Researcher: The target is an acyl carrier protein from Actinomycetes: MTTQAGAPEAAEAEDHVLRTIRKVISEIARIEPEELQLDSPVSGLRNVDSIILLEIVVRTEVELDIEIDEQDLFDISTVRDFLGFCRNATASKD

The starting antibody Fv, numbered sequentially along each chain, is: VH: QVQLQQSGAELMNPGASVKISCKSTGYSFSIPIIEWVKQRPGHGLEWMGEIMRGFNFKNHNEKFKGKAIFTADASSNTAYMELSSLTSEDSAVYYCARLAFLPGIIFAYWGQGTLVTVSA VL: DVLMTQTPLSLPVSLGDQASISCRSSQTVKYGGREDGLEWYLQKPGQSPKLLIYKVSNRASGVPDRVSGSGSGTDFTLKISRVEAEDLGVYYCFQHLFGTHTFGGGTKLEIK

Predicted starting complex, target first:
């Protein structure tokens, strides 16, 4: 039988958040997906400035249907940190 | 309403340092970026750089790297710019401005300006 | 890197005239649709600058319909269809299209 309970759905949800963030950053900052390293500082990505950072945040909010406030960003340095926040925010919507 | 209140005018000796504050009051529904702008008497506006507290982000006009340092204090909603090694070229009005972004709308709020005069 | 050139430097007008101010950028960088990172500001004597137009053509809150922006690529224009006393001052274009942000040199709108 082909049933994959729980874990496949959780893995798919995490994949969705990761794919969304990679897509949003790649499209807005014009960075090839291969260049996006999770341990890279978001503020140090090539081509990123203040408006690009705001656009990434706003587009991520829309795509994941979550809310991001300034205070949420205070402790976010790397793409991995941002991903972790977004995963938690997405999971909390239930 | 968002308001930006800057620290008062400064009369400085050459070679000194000065720290200008920019305090935000009121509420905001957005993620603020604080811009710093220089205007020498009789001259136009010159962008110096910006700071965003999130992502630990700062961006300088290359001309002002080494001259200006941007910091911010979230607990007091105050941004700072420190100018070092002052010369007569640094005599100007300095503005802070807050860029705030809502979907489809950009808002800009400006401080009243801080006059810095460096004595000859 | 992006140079913003405004013309004219000074624009004397009579009240009721149409005014037109040009802003030209040294390059176009299309970056996530960033052509819309062009703004216009007005600085009245003794005052801080005030945002008039964002994203090339959108009026900021409280800006009257007689003030409009247009353009694309490297060429942008601010127009005032019927100049009033409240419109006098120095107009600056501003770009935040890529990297370093840049003001134009300014255009003084003044009564003849």
């Amino acid at each position: 039988m082909t049933t994959q309970a729980g874990a496949p759905e959780a893995a798919e949800a995490e994949d969705h958040v990761l794919r969304t963030i990679r897509k949003v950053i790649s499209e807005i900052a014009r960075i090839e997906p291969e260049e996006l390293q999770l341990d890279s500082p978001v503020s140090g990505l090539r081509n990123v400035d203040s408006i690009i950072l705001l656009e990434i945040v706003v587009r991520t909010e829309v795509e994941l249907d979550i809310e991001i406030d300034e205070q949420d960003l205070f402790d976010i340095s790397t793409v991995r940190d941002f991903l972790g926040f977004c995963r938690n925010a997405t999971a909390s919507k239930d | 309403q968002v308001q930006l209140q800057q620290s008062g005018a400064e009369l400085m000796n050459p070679g000194a340092s000065v720290k200008i504050s920019c305090k935000s009051t009121g509420y905001s529904f957005s993620i603020p970026i604080i811009e710093w702008v220089k205007q020498r008497p009789g001259h136009g506006l010159e962008w110096m750089g910006e700071i965003m507290r999130g992502f630990n982000f700062k961006n300088h006009n290359e001309k002002f790297k080494g001259k200006a340092i941007f910091t911010a204090d979230a607990s007091s909603n105050t941004a700072y710019m420190e100018l070092s090694s002052l010369t007569s070229e640094d005599s100007a009005v300095y503005y802070c401005a807050r860029l705030a972004f809502l979907p489809g709308i950009i808002f800009a709020y400006w401080g009243q300006g801080t006059l810095v005069t460096v004595s000859a | 890197d992006v140079l913003m050139t405004q013309t004219p430097l000074s624009l004397p007008v009579s009240l009721g005239d149409q005014a037109s101010i040009s802003c030209r950028s040294s390059q176009t960088v299309k970056y996530g649709g960033r052509e819309d990172g062009l703004e216009w500001y007005l600085q009245k004597p003794g005052q801080s600058p005030k945002l008039l137009i964002y994203k090339v053509s959108n009026r900021a809150s409280g800006v009257p319909d007689r003030v409009s922006g247009s353009g694309s690529g490297t060429d942008f224009t601010l127009k005032i269809s019927r100049v009033e006393a409240e419109d006098l001052g120095v107009y600056y274009c501003f770009q935040h299209l890529f990297g370093t942000h840049t003001f134009g040199g300014g255009t003084k709108l003044e009564i003849k």

Modeller: The structures and binding effects are all computed, and none has been checked by experiment.

Researcher: What does H:p.Phe29Lys do in CDR-H1?

Modeller: Computed binding stays about level, so the starting design remains the baseline. Neither side chain makes a lasting contact with the target. Elsewhere, L:Arg34 switches its salt bridge from target Asp49 to Glu55, and L:Phe98 meets target Ile52.

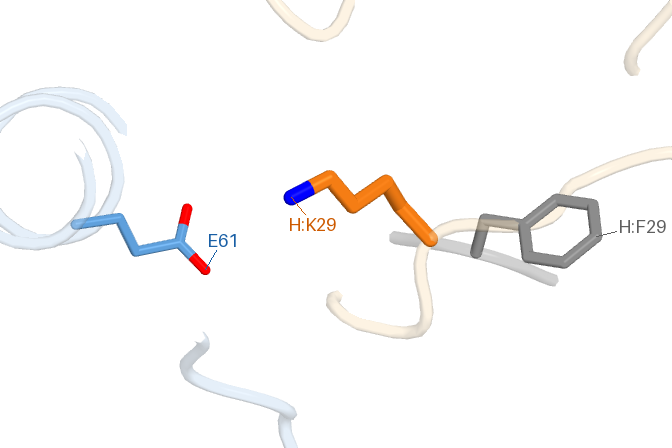
H:p.Phe29Lys with target Glu61, showing the old side chain in gray, the new one in orange and the target in blue. These views use one predicted model apiece and draw its polar contacts as dashes; the description keeps to bonds found in a majority of the models.

Researcher: And H:p.Phe57Tyr, in CDR-H2?

Modeller: It is predicted to stabilize the complex and becomes the baseline. The ring still rests against target Ser43, Asp49, Ser50 and Leu53, while its new hydroxyl hydrogen-bonds to the Ser50 backbone. Adding a polar link without giving up packing probably explains the gain.

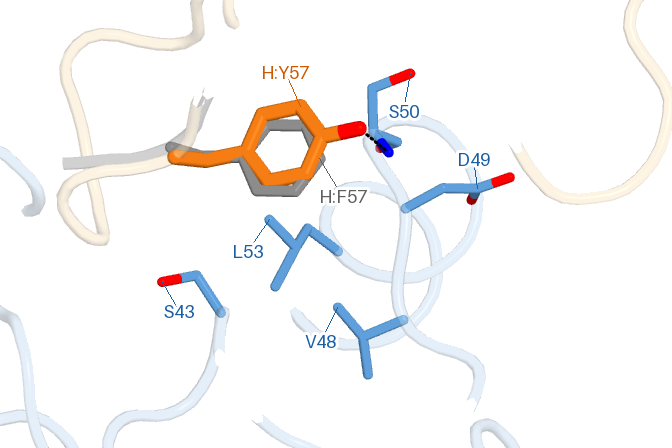
H:p.Phe57Tyr with target Ser43, Val48, Asp49, Ser50 and Leu53.

Researcher: What about adding a methyl group in that loop with H:p.Gly54Ala?

Modeller: The modelled interaction gets stronger, and this mutation joins H:Tyr57 in the baseline. Glycine only grazes target Leu73 and Phe74, whereas alanine settles against Leu73 and may also stiffen the loop. Around it, H:Phe101 trades target Ile51 for Glu55, H:Ile31 leaves target Leu73, and H:Phe55 loses its backbone hydrogen bond to target Ser43.

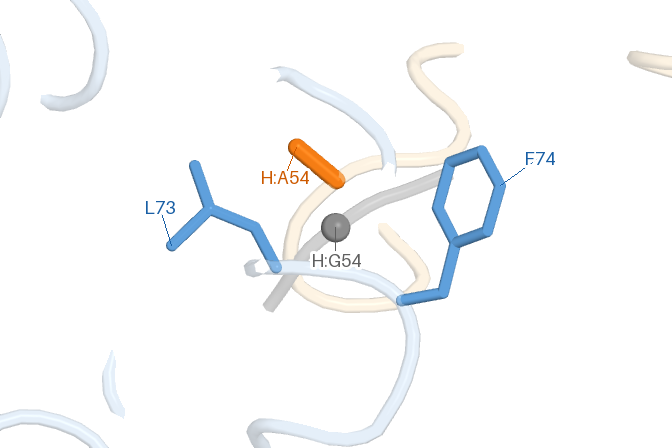
H:p.Gly54Ala with target Leu73 and Phe74.

Researcher: How does H:p.Ile31Val fare in CDR-H1?

Modeller: Computed binding goes down, so isoleucine stays. It reaches target Leu54, Val57 and Glu70, while valine, a carbon shorter, keeps only Glu70. That extra length seems necessary to cover the hydrophobic face of the target helix bearing Leu54 and Val57.

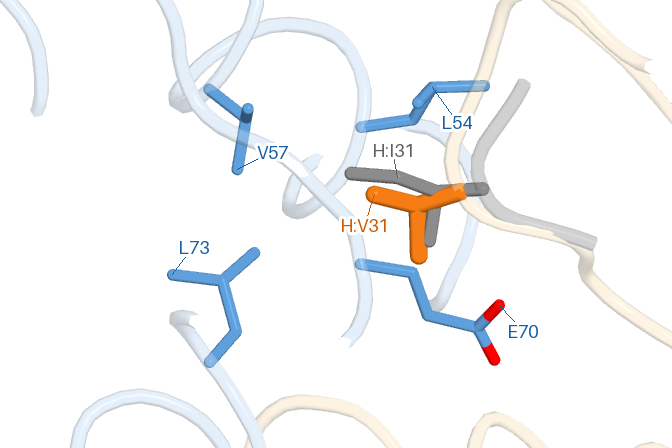
H:p.Ile31Val with target Leu54, Val57, Glu70 and Leu73.

Researcher: What happens with a larger side chain in CDR-H2, H:p.Ala54Leu?

Modeller: The mutation is predicted to destabilize the complex and is dropped. Leucine keeps target Leu73 and adds Ile76, but H:Phe55 loses its main-chain hydrogen bond with Leu73. H:Ile31 shifts from target Leu54 to Ile68 and Asp69, and H:Arg53 exchanges contact with target Phe74 for a hydrogen bond to the Leu73 backbone. A methyl apparently fits here, while more bulk displaces the neighbours.

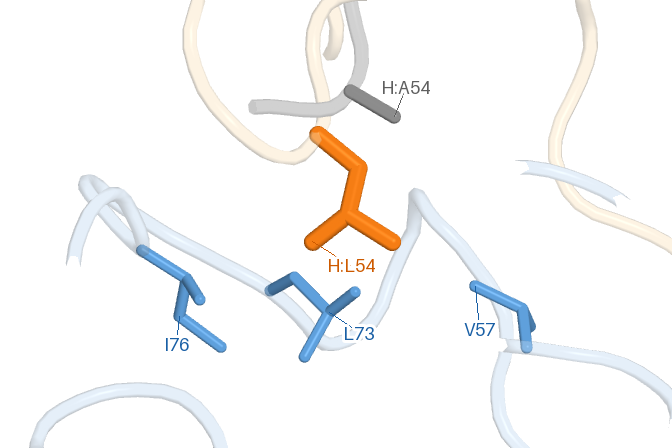
H:p.Ala54Leu with target Val57, Leu73 and Ile76.

Researcher: And H:p.Tyr57Trp, further along the loop?

Modeller: The modelled interaction is essentially unchanged, and tyrosine is retained. Tryptophan loses the hydrogen bond to target Ser50 but still covers Asp49, Ser50 and Leu53 and reaches Ser43, while H:Met52 gains contact with Ser50. Broader packing may make up for the missing bond.

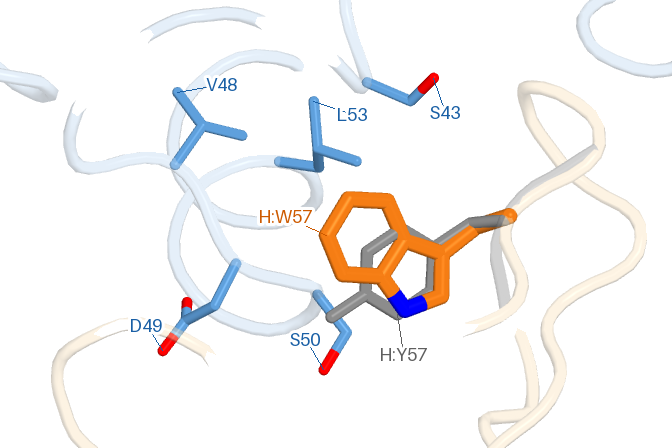
H:p.Tyr57Trp with target Ser43, Val48, Asp49, Ser50 and Leu53.

Researcher: What does the hydroxyl of H:p.Phe55Tyr do in CDR-H2?

Modeller: Computed binding goes down sharply, so the baseline keeps phenylalanine. Its ring sits among target Val42, Leu53, Val57, Leu73, Ile76 and Phe82. Tyrosine loses Val57, Phe82 and the main-chain bond with Leu73, probably because a hydroxyl is costly to bury in a hydrophobic pocket. New contacts from H:Ile31, H:Arg53 and H:Phe101 do not compensate.

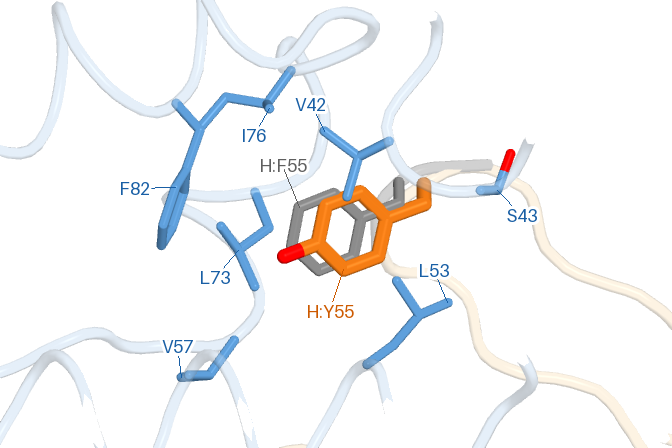
H:p.Phe55Tyr with target Val42, Leu53, Val57, Leu73, Ile76 and Phe82.

Researcher: How about H:p.Pro32Ser in CDR-H1?

Modeller: Predicted stability is about the same, and proline stays. Its contact with target Glu70 gives way to a hydrogen bond from the serine backbone. H:Ser30 gains hydrogen bonds with target Glu61 and Glu70, and H:Ile33 reaches target Ile51. However, H:Met52, H:Tyr57 and H:Ala74 lose target Leu54, Asp49 and Phe74 respectively, so gains and losses may cancel.

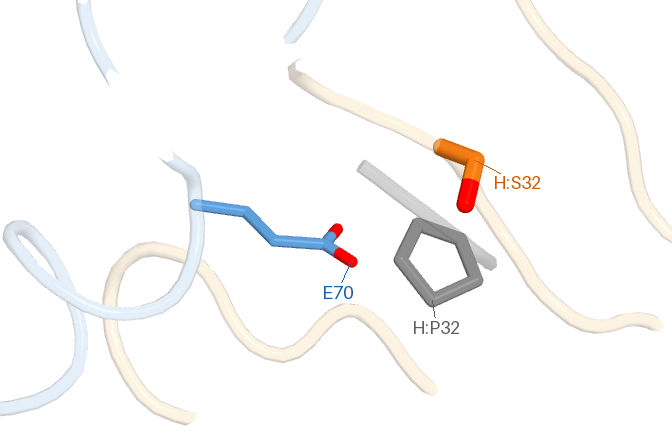
H:p.Pro32Ser with target Glu70.

Researcher: And at the adjacent position, H:p.Ile33Met?

Modeller: The modelled interaction gets much weaker, and the mutant is set aside. Both residues lie against target Ser50 and Leu54, so the contacts do not explain the drop. Possibly branched isoleucine fits the helix in a way that longer, more flexible methionine cannot.

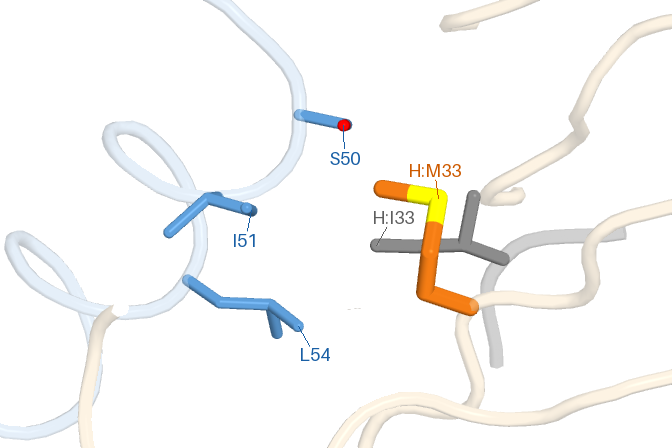
H:p.Ile33Met with target Ser50, Ile51 and Leu54.

Researcher: In CDR-L1, what comes of L:p.Gly32Arg?

Modeller: Computed binding hardly moves, leaving the baseline as it is. Glycine just brushes target Arg30, while arginine leans on it and forms hydrogen bonds with it. But the new positive charge lies near target Arg46, and L:His96 loses target Ile51, which may offset those gains.

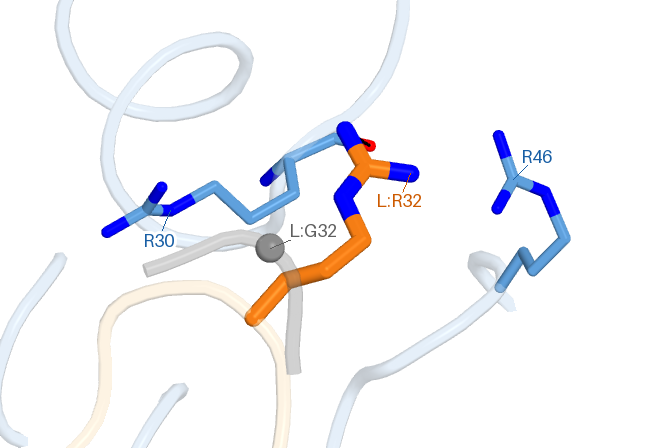
L:p.Gly32Arg with target Arg30 and Arg46.

Researcher: What is the effect of H:p.Met52Gly in CDR-H2?

Modeller: It is predicted to destabilize the complex greatly, so methionine remains. That side chain covers target Leu53 and Leu54, whereas glycine has no persistent contact. H:Phe55 regains its backbone hydrogen bond to target Ser43, but this seems a poor exchange for uncovering the leucines and perhaps loosening the loop.

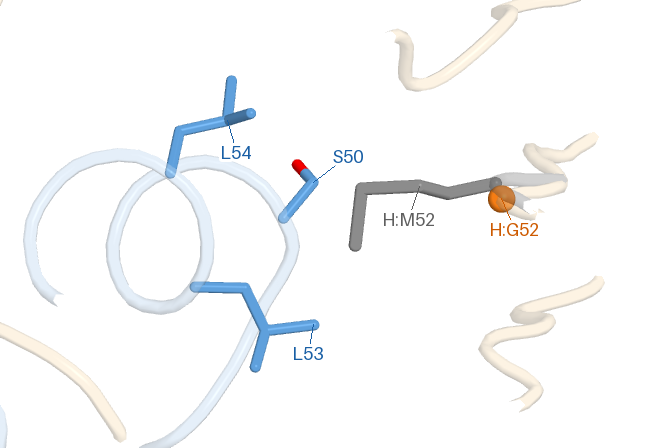
H:p.Met52Gly with target Ser50, Leu53 and Leu54.

Researcher: And L:p.Phe98Ser, in CDR-L3?

Modeller: The modelled interaction holds steady, and the mutation is not carried forward. Phenylalanine touches Arg30 and Asn47 in the target's loops, and serine lets go of both. A ring lying on these polar residues appears to contribute little.

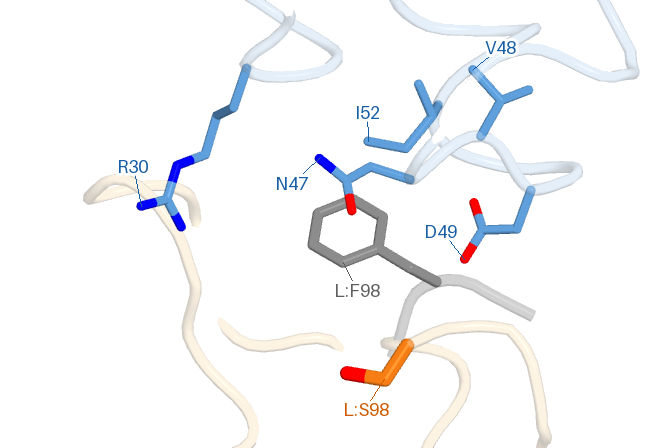
L:p.Phe98Ser with target Arg30, Asn47, Val48, Asp49 and Ile52.

Researcher: What does H:p.Pro103Ile do in CDR-H3?

Modeller: There is no clear change in computed binding, so proline is kept. Either residue sits against target Val58, suggesting that both supply enough nonpolar surface for this spot.

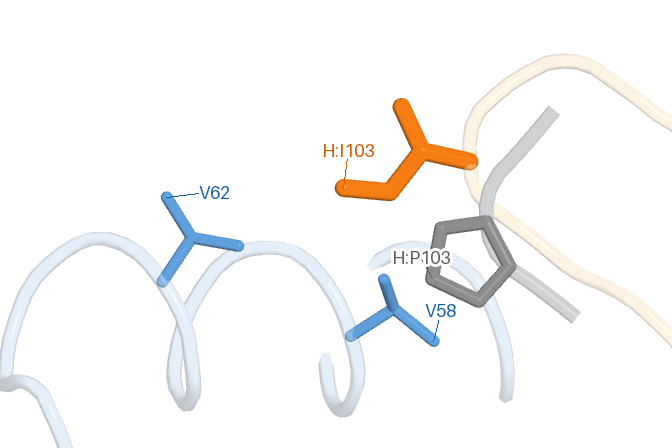
H:p.Pro103Ile with target Val58 and Val62.

Researcher: How does L:p.Tyr31Arg fare in CDR-L1?

Modeller: Predicted stability is similar, and the baseline stands. Tyrosine rests on target Arg30, while arginine instead contacts target Asn47 and hydrogen-bonds to its backbone. One loop contact seems to substitute for the other.

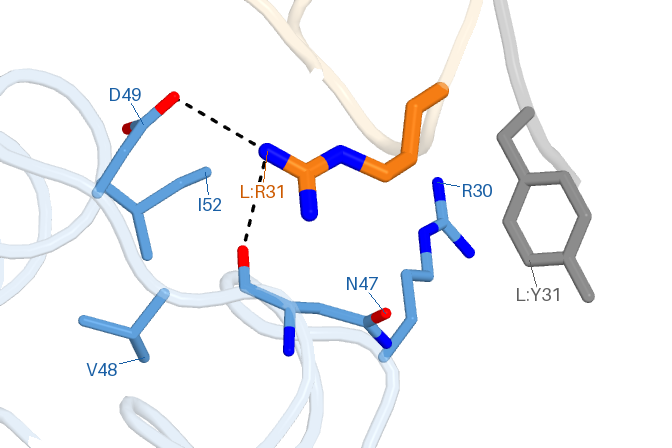
L:p.Tyr31Arg with target Arg30, Asn47, Val48, Asp49 and Ile52.

Researcher: What about H:p.Phe55Ile in CDR-H2?

Modeller: Computed binding goes far down, and phenylalanine stays. Of the target pocket, isoleucine retains only Leu53, and the main-chain bond with target Leu73 disappears. H:Met52 also loses target Leu54. Hydrophobicity alone appears insufficient, since the shorter, branched side chain lacks the ring's reach and shape.

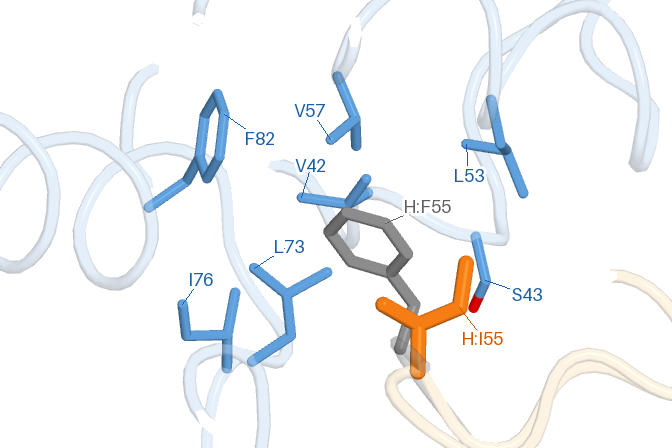
H:p.Phe55Ile with target Val42, Leu53, Val57, Leu73, Ile76 and Phe82.

Researcher: Which design comes out best overall?

Modeller: The one carrying H:p.Gly54Ala + H:p.Phe57Tyr. Its modelled interaction is much stronger than the starting design's, although the interface is predicted with only moderate confidence. Its sequence is: VH: QVQLQQSGAELMNPGASVKISCKSTGYSFSIPIIEWVKQRPGHGLEWMGEIMRAFNYKNHNEKFKGKAIFTADASSNTAYMELSSLTSEDSAVYYCARLAFLPGIIFAYWGQGTLVTVSA VL: DVLMTQTPLSLPVSLGDQASISCRSSQTVKYGGREDGLEWYLQKPGQSPKLLIYKVSNRASGVPDRVSGSGSGTDFTLKISRVEAEDLGVYYCFQHLFGTHTFGGGTKLEIK

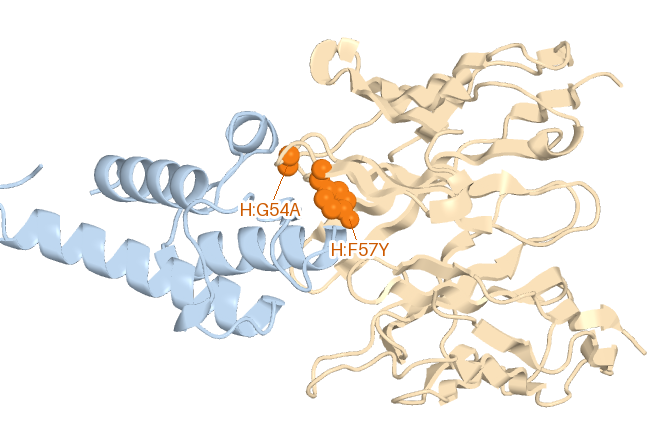
The whole final complex, with the target in pale blue, the binder in pale orange and the side chains of H:Ala54 and H:Tyr57 as orange spheres.

Researcher: So what does this target want from a binder?

Modeller: The predictions favor closely fitted hydrophobic side chains from CDR-H1 and CDR-H2. H:Phe55 fills the pocket lined by target Val42, Leu53, Val57, Leu73, Ile76 and Phe82, which seems to need a nonpolar aromatic ring. H:Ile31, H:Ile33 and H:Met52 cover the target helix around Leu54. Beside them, the models prefer a small methyl at H:54, against target Leu73, and tyrosine or tryptophan at H:57, by target Ser50.

They disfavor a hydroxyl or a shorter branched side chain at H:55, trimming H:Ile31, removing the H:Met52 side chain, methionine at H:33 and leucine's bulk at H:54. The substitutions tried at H:29, H:32, H:103, L:31, L:32 and L:98 are tolerated without predicted benefit, even when they add hydrogen bonds. The computed gains come from small additions that leave the central hydrophobic fit largely intact.